Biochemist: The target is a UDP-glucose/GDP-mannose dehydrogenase C-terminal domain-containing protein from Pseudomonadota.

Target sequence: MGQYVADRVARAMMKRGFPVVGSRILVLGLTFKENCPDIRNSKVVDVINALRDYNAIVDVHDPLADPDETKSEYGFSPAQSLPDTSNYEAIVVAVAHREYLDLGAQRLRALGKDGAVLFDVKAVFPKSDSDGRL

Starting minibinder: SDAAELDRFIAEQRRAGAVAFRGNGAVLERFNELLRENRDSMLAVPRRTLAEGRAGNVRLSLEVYARVLAHEAEEEIRRRQ

Predicted starting complex, target first:
Amino acid sequence: MGQYVADRVARAMMKRGFPVVGSRILVLGLTFKENCPDIRNSKVVDVINALRDYNAIVDVHDPLADPDETKSEYGFSPAQSLPDTSNYEAIVVAVAHREYLDLGAQRLRALGKDGAVLFDVKAVFPKSDSDGRL
Amino acid sequence: SDAAELDRFIAEQRRAGAVAFRGNGAVLERFNELLRENRDSMLAVPRRTLAEGRAGNVRLSLEVYARVLAHEAEEEIRRRQ
Repeated sequence: MGQYVADRVARAMMKRGFPVVGSRILVLGLTFKENCPDIRNSKVVDVINALRDYNAIVDVHDPLADPDETKSEYGFSPAQSLPDTSNYEAIVVAVAHREYLDLGAQRLRALGKDGAVLFDVKAVFPKSDSDGRL
Repeated sequence: SDAAELDRFIAEQRRAGAVAFRGNGAVLERFNELLRENRDSMLAVPRRTLAEGRAGNVRLSLEVYARVLAHEAEEEIRRRQ
């Protein structure tokens, strides 16, 4: 699951000519399930680790994931606020929290560079609005 | 040139694939097809990598993409069987 998602994201980046090494990737969501704060047994960590193994710079956002608990459990802290920059080569919607659905695909794409990949792991946006889904 | 360097890299990957996929001709054939089909996308990697000030990452980025294509070849053949 995690390696497969990472490979799908990398393939989408490849089609757009983005390098993976040194690229910035924003992963949205870390909790086990949408709209809940439980970080135990998160499969998103496998996606994050696979992308980092490809030498991408992976930033993680999840407003429901406690930063201190996450640091204790997984060794990093997710951001609590969405970034105000637009320098990501890929945006990965890993958990379908209501905040992300309310923003919509266009606003999430605006977190990235022109032409950035939007990957919709949970297939919650219209198929035409993303560059890949499960 | 970038194209000549990419073609040398692809030849290296085809040779590595012949070793790695010895005994699995279907995977090797598919991997070689994927390298060919994605040559133009891979050619864009040096340009974007240099434009972002990351000149040292060109070969590493190509190696990641080749690994991703190898994974895809393996997955596709597994699904056919």

Structural biologist: All structures and binding outcomes here are computational predictions, not measurements.

Biochemist: Is binding predicted to be weaker or stronger with Arg48Lys in the binder?

Structural biologist: Neither. Lysine in helix 2 keeps arginine's hydrogen bond to the target's Arg16 backbone and its contacts with target Gly17 and Phe18. One long, positive side chain seems to substitute for the other. The starting design remains the parent sequence.

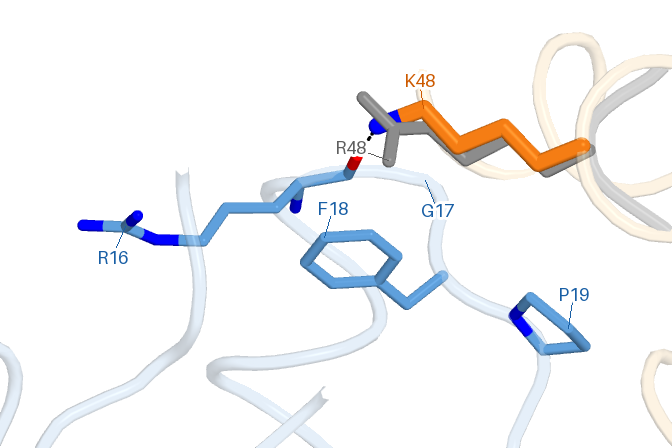
Arg48Lys beside target Arg16, Gly17 and Phe18, with the old side chain gray, the new one orange and target residues blue. Only one of the repeated predictions is pictured each time, with dashes for its possible hydrogen bonds; some don't hold up in repeat predictions, and the text doesn't count them.

Biochemist: Is Glu52Gln/Arg67Ile harmful or helpful to the modelled complex?

Structural biologist: Helpful. In helix 2, Glu52 forms a salt bridge with target Lys113 but sits near the negative target Glu89. Neutral glutamine instead hydrogen-bonds to target Ser23. In helix 3, Ile67 rests against target Tyr54, as arginine does. Relieving repulsion may help, though this trial cannot separate the edits. Both enter the parent sequence.

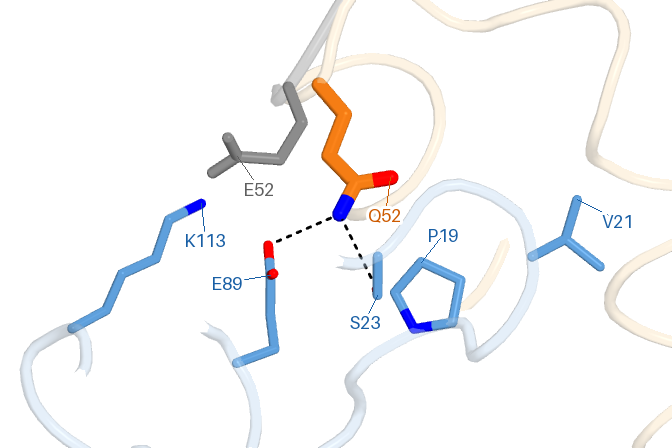
Glu52Gln with target Ser23, Glu89 and Lys113.

Biochemist: What's Tyr65Phe likely to do to binding?

Structural biologist: Likely nothing, by the prediction. Without its hydroxyl, this helix 3 residue loses a hydrogen bond to the target's Phe18 backbone. The ring stays on target Met14 and adds target Pro19 and Val20, perhaps compensating. Tyr65 stays.

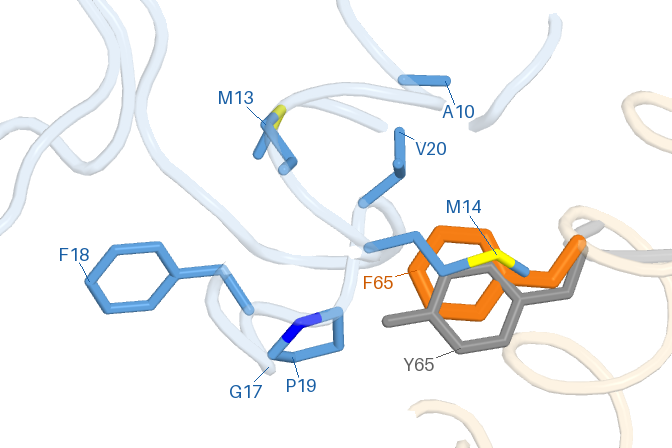
Tyr65Phe with target Met14, Phe18, Pro19 and Val20.

Biochemist: How does Val68Trp affect the computed favourability of binding?

Structural biologist: It goes down sharply. Valine in helix 3 nestles among target Asp7, Ala10, Arg11, Met14 and Tyr54. With tryptophan, the binder cannot be placed reliably, suggesting that the bulky ring does not fit. Val68 stays.

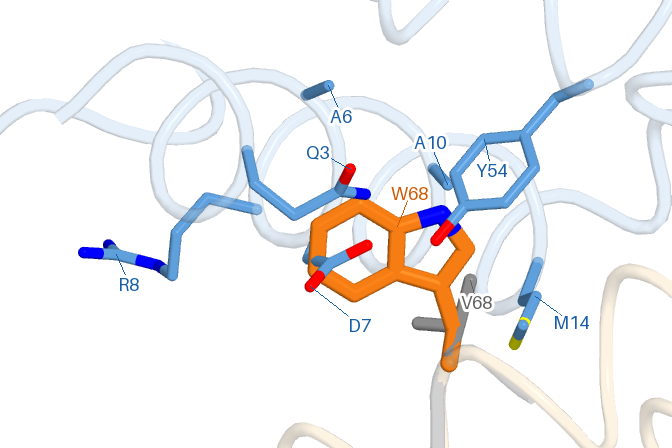
Val68Trp laid onto the earlier pose, with target Asp7, Ala10, Met14 and Tyr54.

Biochemist: Would you label Arg48Gln a gain, a loss or neutral for predicted binding?

Structural biologist: A gain. Glutamine keeps contact with target Gly17 and Pro19 but gives up target Phe18 and the hydrogen bond to the target's Arg16 backbone. Those losses don't explain the improvement. Gln48 joins the parent sequence.

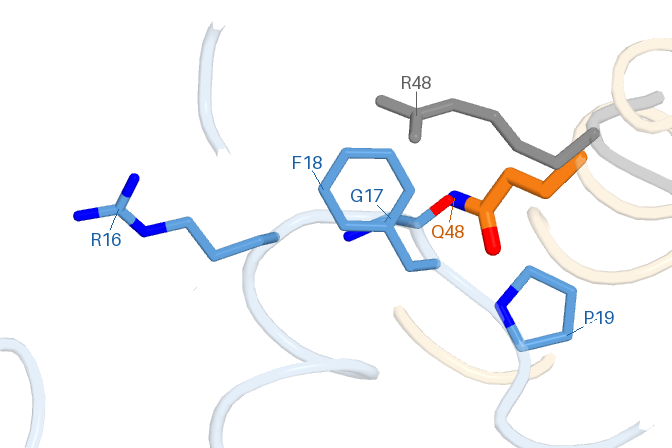
Arg48Gln with target Arg16, Gly17, Phe18 and Pro19.

Biochemist: Is Asn57Leu expected to enhance or reduce affinity?

Structural biologist: It is expected to reduce it greatly. Both side chains touch target Val21 from helix 3, but binder Gln52 loses its hydrogen bond to target Ser23. The branched, nonpolar leucine may disturb the local fit, though the contacts hardly explain so large a drop. Asn57 stays.

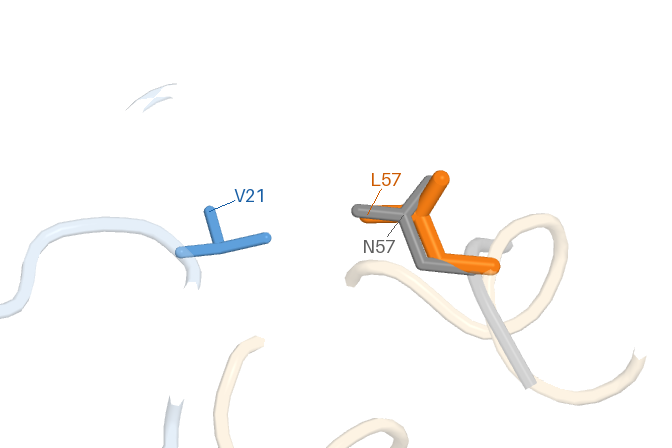
Asn57Leu beside target Val21, with the old binder laid onto the new pose.

Biochemist: Weaker or stronger in the prediction: the binder with Ser61Ala?

Structural biologist: Neither. Either small side chain sits against target Val21 from helix 3, so the serine hydroxyl appears dispensable. The parent sequence keeps Ser61.

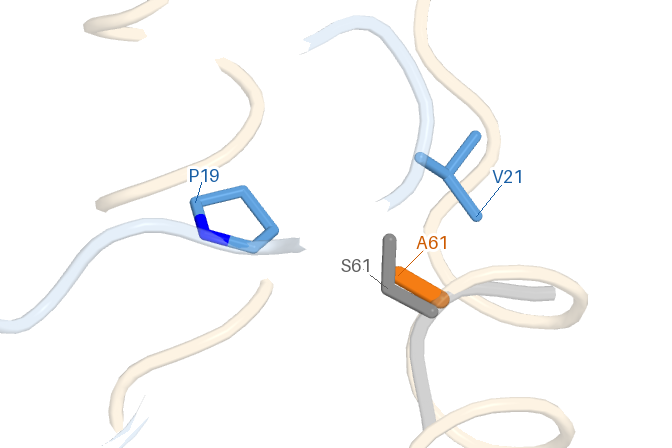
Ser61Ala with target Pro19 and Val21.

Biochemist: Does Ser61Ile harm or help the predicted complex?

Structural biologist: It harms it. Isoleucine reaches target Pro19 as well as Val21, but binder Gln48, Gln52 and Asn57 lose their respective contacts with target Pro19, Ser23 and Val21. The added bulk may push its neighbours off the target's loop. The edit is dropped.

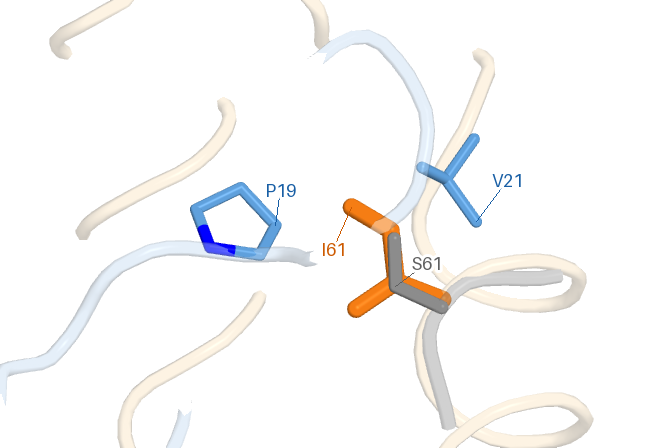
Ser61Ile with target Pro19 and Val21.

Biochemist: What is Arg54Tyr/Asn57Ile likely to do to binding?

Structural biologist: It is predicted to diminish it severely. Arg54, in a binder loop, lies against target Gly22, and Asn57 against target Val21. The variant has no dependable binding arrangement. A branched hydrophobe at 57 may again be unsuitable, but tyrosine could contribute. Neither is kept.

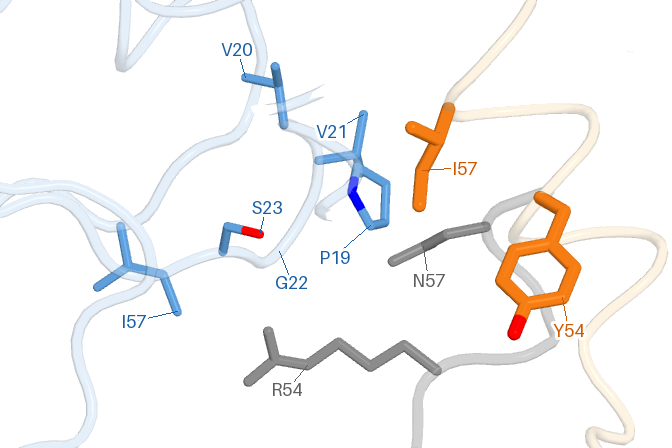
Arg54Tyr/Asn57Ile laid onto the earlier pose, with target Val21, Gly22 and Ser23.

Biochemist: What happens to the computed favourability of binding with Gln52Glu?

Structural biologist: It goes down. Glutamine touches target Gly22 and hydrogen-bonds to target Ser23 and the Val21 backbone. Glutamate trades these for the salt bridge to target Lys113, again close to target Glu89. This reversal isolates position 52 and suggests that the bridge cannot offset the repulsion and lost bonds. Gln52 stays.

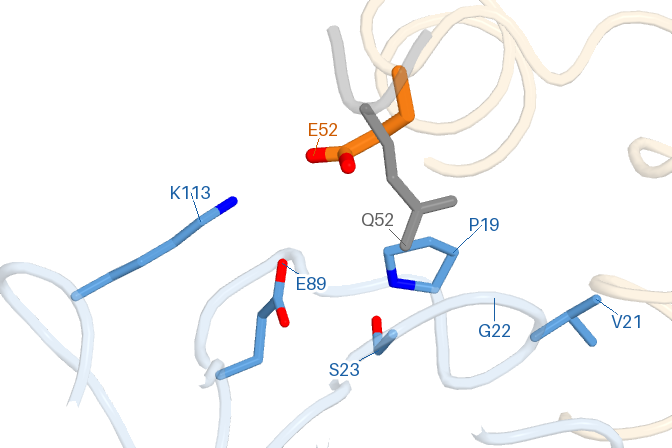
Gln52Glu with target Val21, Ser23, Glu89 and Lys113.

Biochemist: Gain, loss or neutral for modelled binding: Leu60Phe?

Structural biologist: A loss. Both residues contact target Val21 and Asn55 from helix 3, so the contacts offer no explanation. The flat, rigid ring may simply fit less well. Leu60 stays.

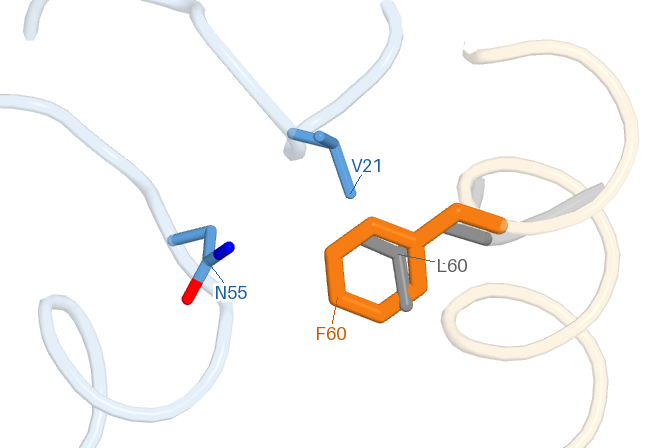
Leu60Phe with target Val21 and Asn55.

Biochemist: On the current parent sequence, is Tyr65Phe expected to raise or lower affinity?

Structural biologist: It is expected to do neither. Both rings lean on target Met14, and binder Arg79 loses a hydrogen bond to target Tyr4 at no evident cost. The ring again seems sufficient without its hydroxyl, but Tyr65 remains.

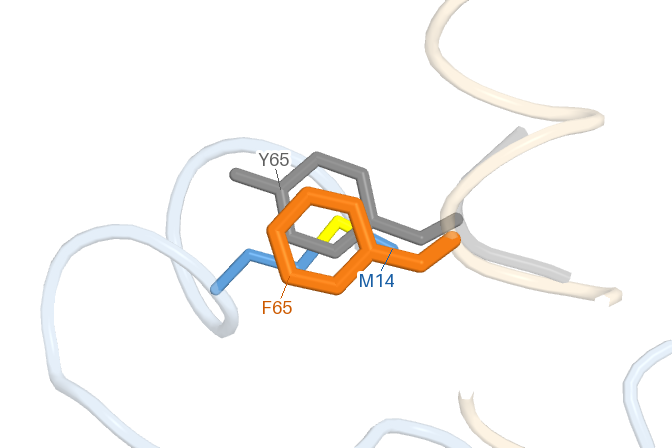
Tyr65Phe with target Met14.

Biochemist: Does Tyr65Arg/Val68Met make predicted binding weaker or stronger?

Structural biologist: Much weaker. Tyr65 covers target Met14, while Val68 fits among target Asp7, Ala10, Arg11 and Tyr54. The variant's placement is too uncertain to assign contacts. Charge against methionine, a longer chain in valine's space, or both could be responsible. Neither edit is kept.

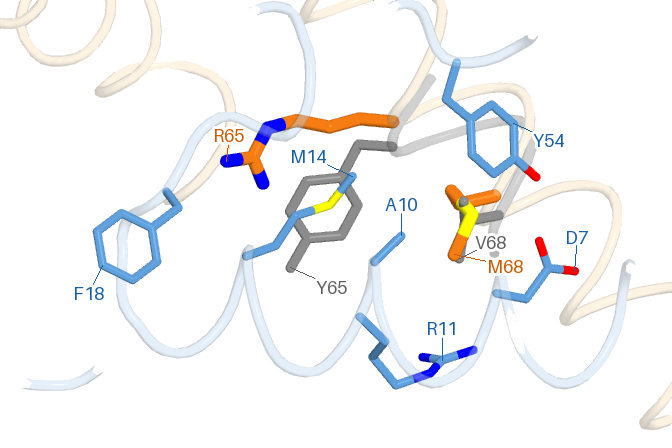
Tyr65Arg/Val68Met with target Ala10, Arg11, Met14 and Tyr54.

Biochemist: Is Leu69Met harmful or helpful to the computed complex?

Structural biologist: Neither; it is roughly neutral. Leucine in helix 3 lies against target Arg11, whereas methionine only grazes target Met14. This position seems to tolerate a similarly sized hydrophobe. Leu69 stays.

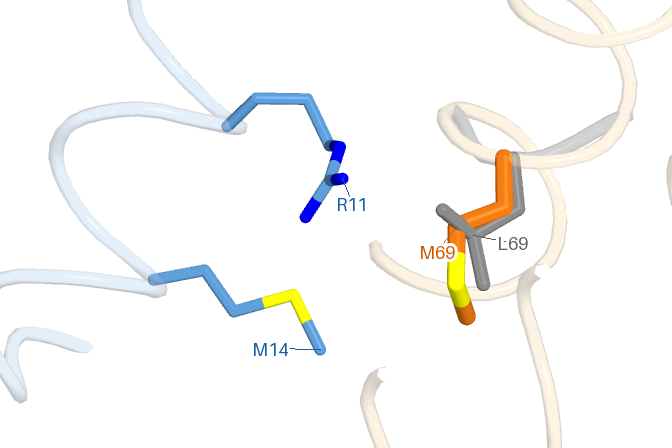
Leu69Met with target Arg11 and Met14.

Biochemist: What's the likely effect of Ser61Lys on binding?

Structural biologist: A large predicted decline. Serine sits against target Val21, and with lysine no convincing complex emerges. Together with alanine and isoleucine, this suggests room for only a small residue, with charge beside valine a possible further cost. Ser61 stays.

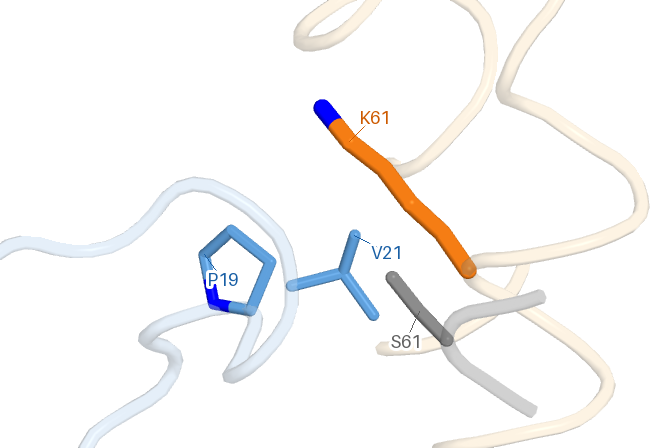
Ser61Lys with target Pro19 and Val21.

Biochemist: How is the modelled favourability of binding affected by Val64Lys/Glu72Leu?

Structural biologist: It falls steeply. In helix 3, Val64 touches target Val21 and Tyr54, and Glu72 forms a salt bridge with target Arg11. The variant has no reliable position on the target. One edit puts charge into a hydrophobic contact and the other removes an ion pair, so either could matter. Both are dropped.

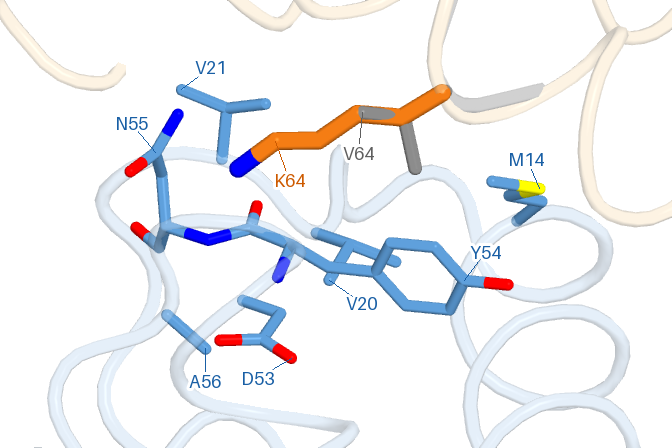
Val64Lys laid onto the earlier pose, with target Val20, Val21 and Tyr54.

Biochemist: Is Arg54His/Val68Ile a predicted gain, loss or neutral for binding?

Structural biologist: A loss. Histidine preserves the contact with target Gly22. Isoleucine exchanges target Asp7 for Met14, and binder Ile67 comes away from target Tyr54. Crowding at 68 would fit the earlier trials, but histidine's part is unresolved. The parent sequence is unchanged.

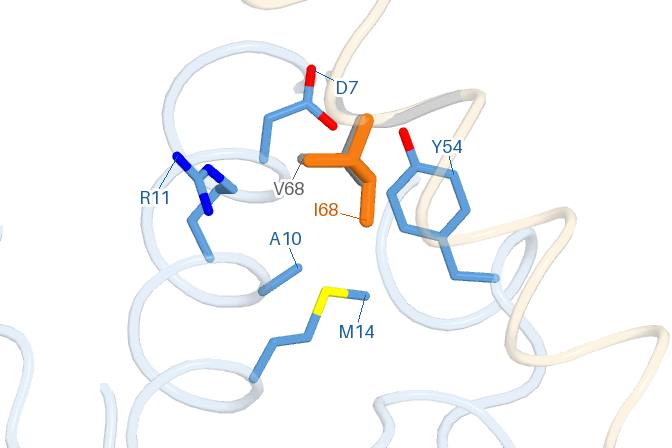
Val68Ile with target Asp7, Ala10, Arg11, Met14 and Tyr54.

Biochemist: Is Pro46Leu expected to be affinity-enhancing or affinity-reducing?

Structural biologist: It is expected to be enhancing. Neither residue has a steady contact with the target, yet binder Ser41 and Met42 gain contact with target Met14, and binder Val45 with target Gly17. Meanwhile binder Gln48 leaves that glycine, and binder Gln52 and Arg79 lose hydrogen bonds to target Ser23 and Tyr4. Proline disrupts helical hydrogen bonding, so replacing it may let helix 2 settle differently. Leu46 joins the parent sequence.

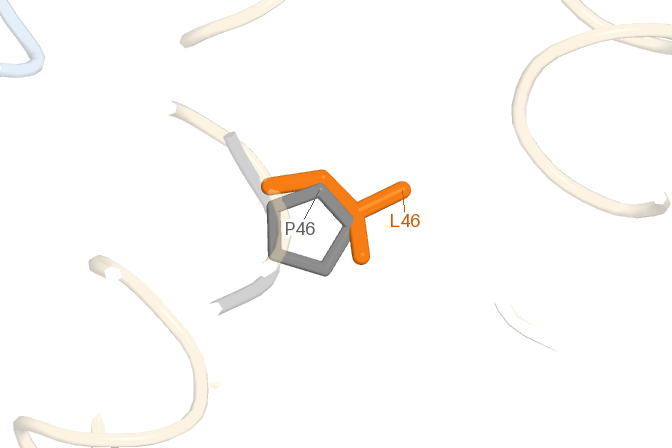
Pro46Leu, with no target residue close enough to be drawn.

Biochemist: With Glu75Ile, is modelled binding weaker or stronger?

Structural biologist: Neither. Both side chains meet target Tyr4 from helix 3, so the charge seems unimportant there. Glu75 stays.

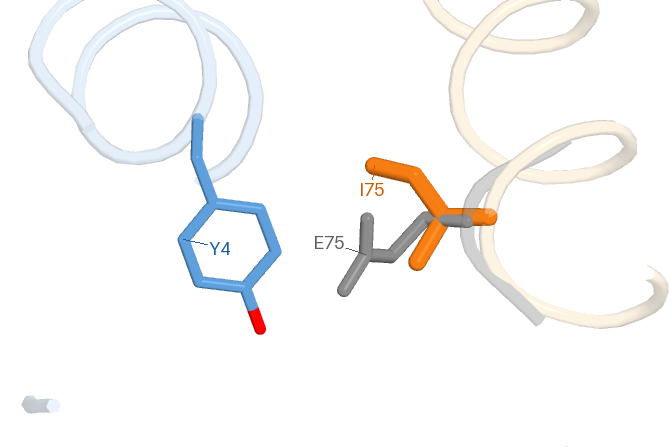
Glu75Ile with target Tyr4.

Biochemist: Which design comes out best overall?

Structural biologist: The one carrying Pro46Leu/Arg48Gln/Glu52Gln/Arg67Ile. It is predicted to bind far better than the start, with a confidently modelled interface.

Final sequence: SDAAELDRFIAEQRRAGAVAFRGNGAVLERFNELLRENRDSMLAVLRQTLAQGRAGNVRLSLEVYAIVLAHEAEEEIRRRQ

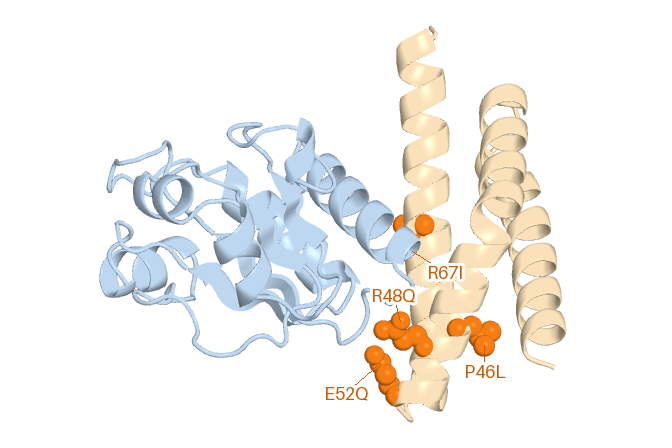
The whole final complex, with the target pale blue, the binder pale orange and side chains that differ from the start as orange spheres.

Biochemist: What does this target want from a binder?

Structural biologist: The predictions favour a closely fitting, mostly nonpolar face on helix 3. Binder Leu60 meets target Val21, binder Val64 and Ile67 meet target Tyr54, and the compact Val68 sits among that tyrosine and target Asp7, Ala10 and Arg11. Target Met14 is covered by an aromatic ring at 65 and leucine or methionine at 69, along with Asn38, Ser41 and Met42 from binder helix 2.

Polar contacts border that face: binder Asn38 and Glu72 engage target Arg11, and binder His71 hydrogen-bonds to target Asp7 and Tyr54, though no trial isolates their contributions. The predictions also favour neutral glutamine at 48 and 52, leucine over proline at 46, asparagine at 57, and serine or alanine at 61.

They disfavour extra bulk at 60, 61 and 68, branched hydrophobes at 57, and negative charge at 52 near target Glu89. Positive charge at 64 or 65 also looks risky, although that evidence comes only from paired edits.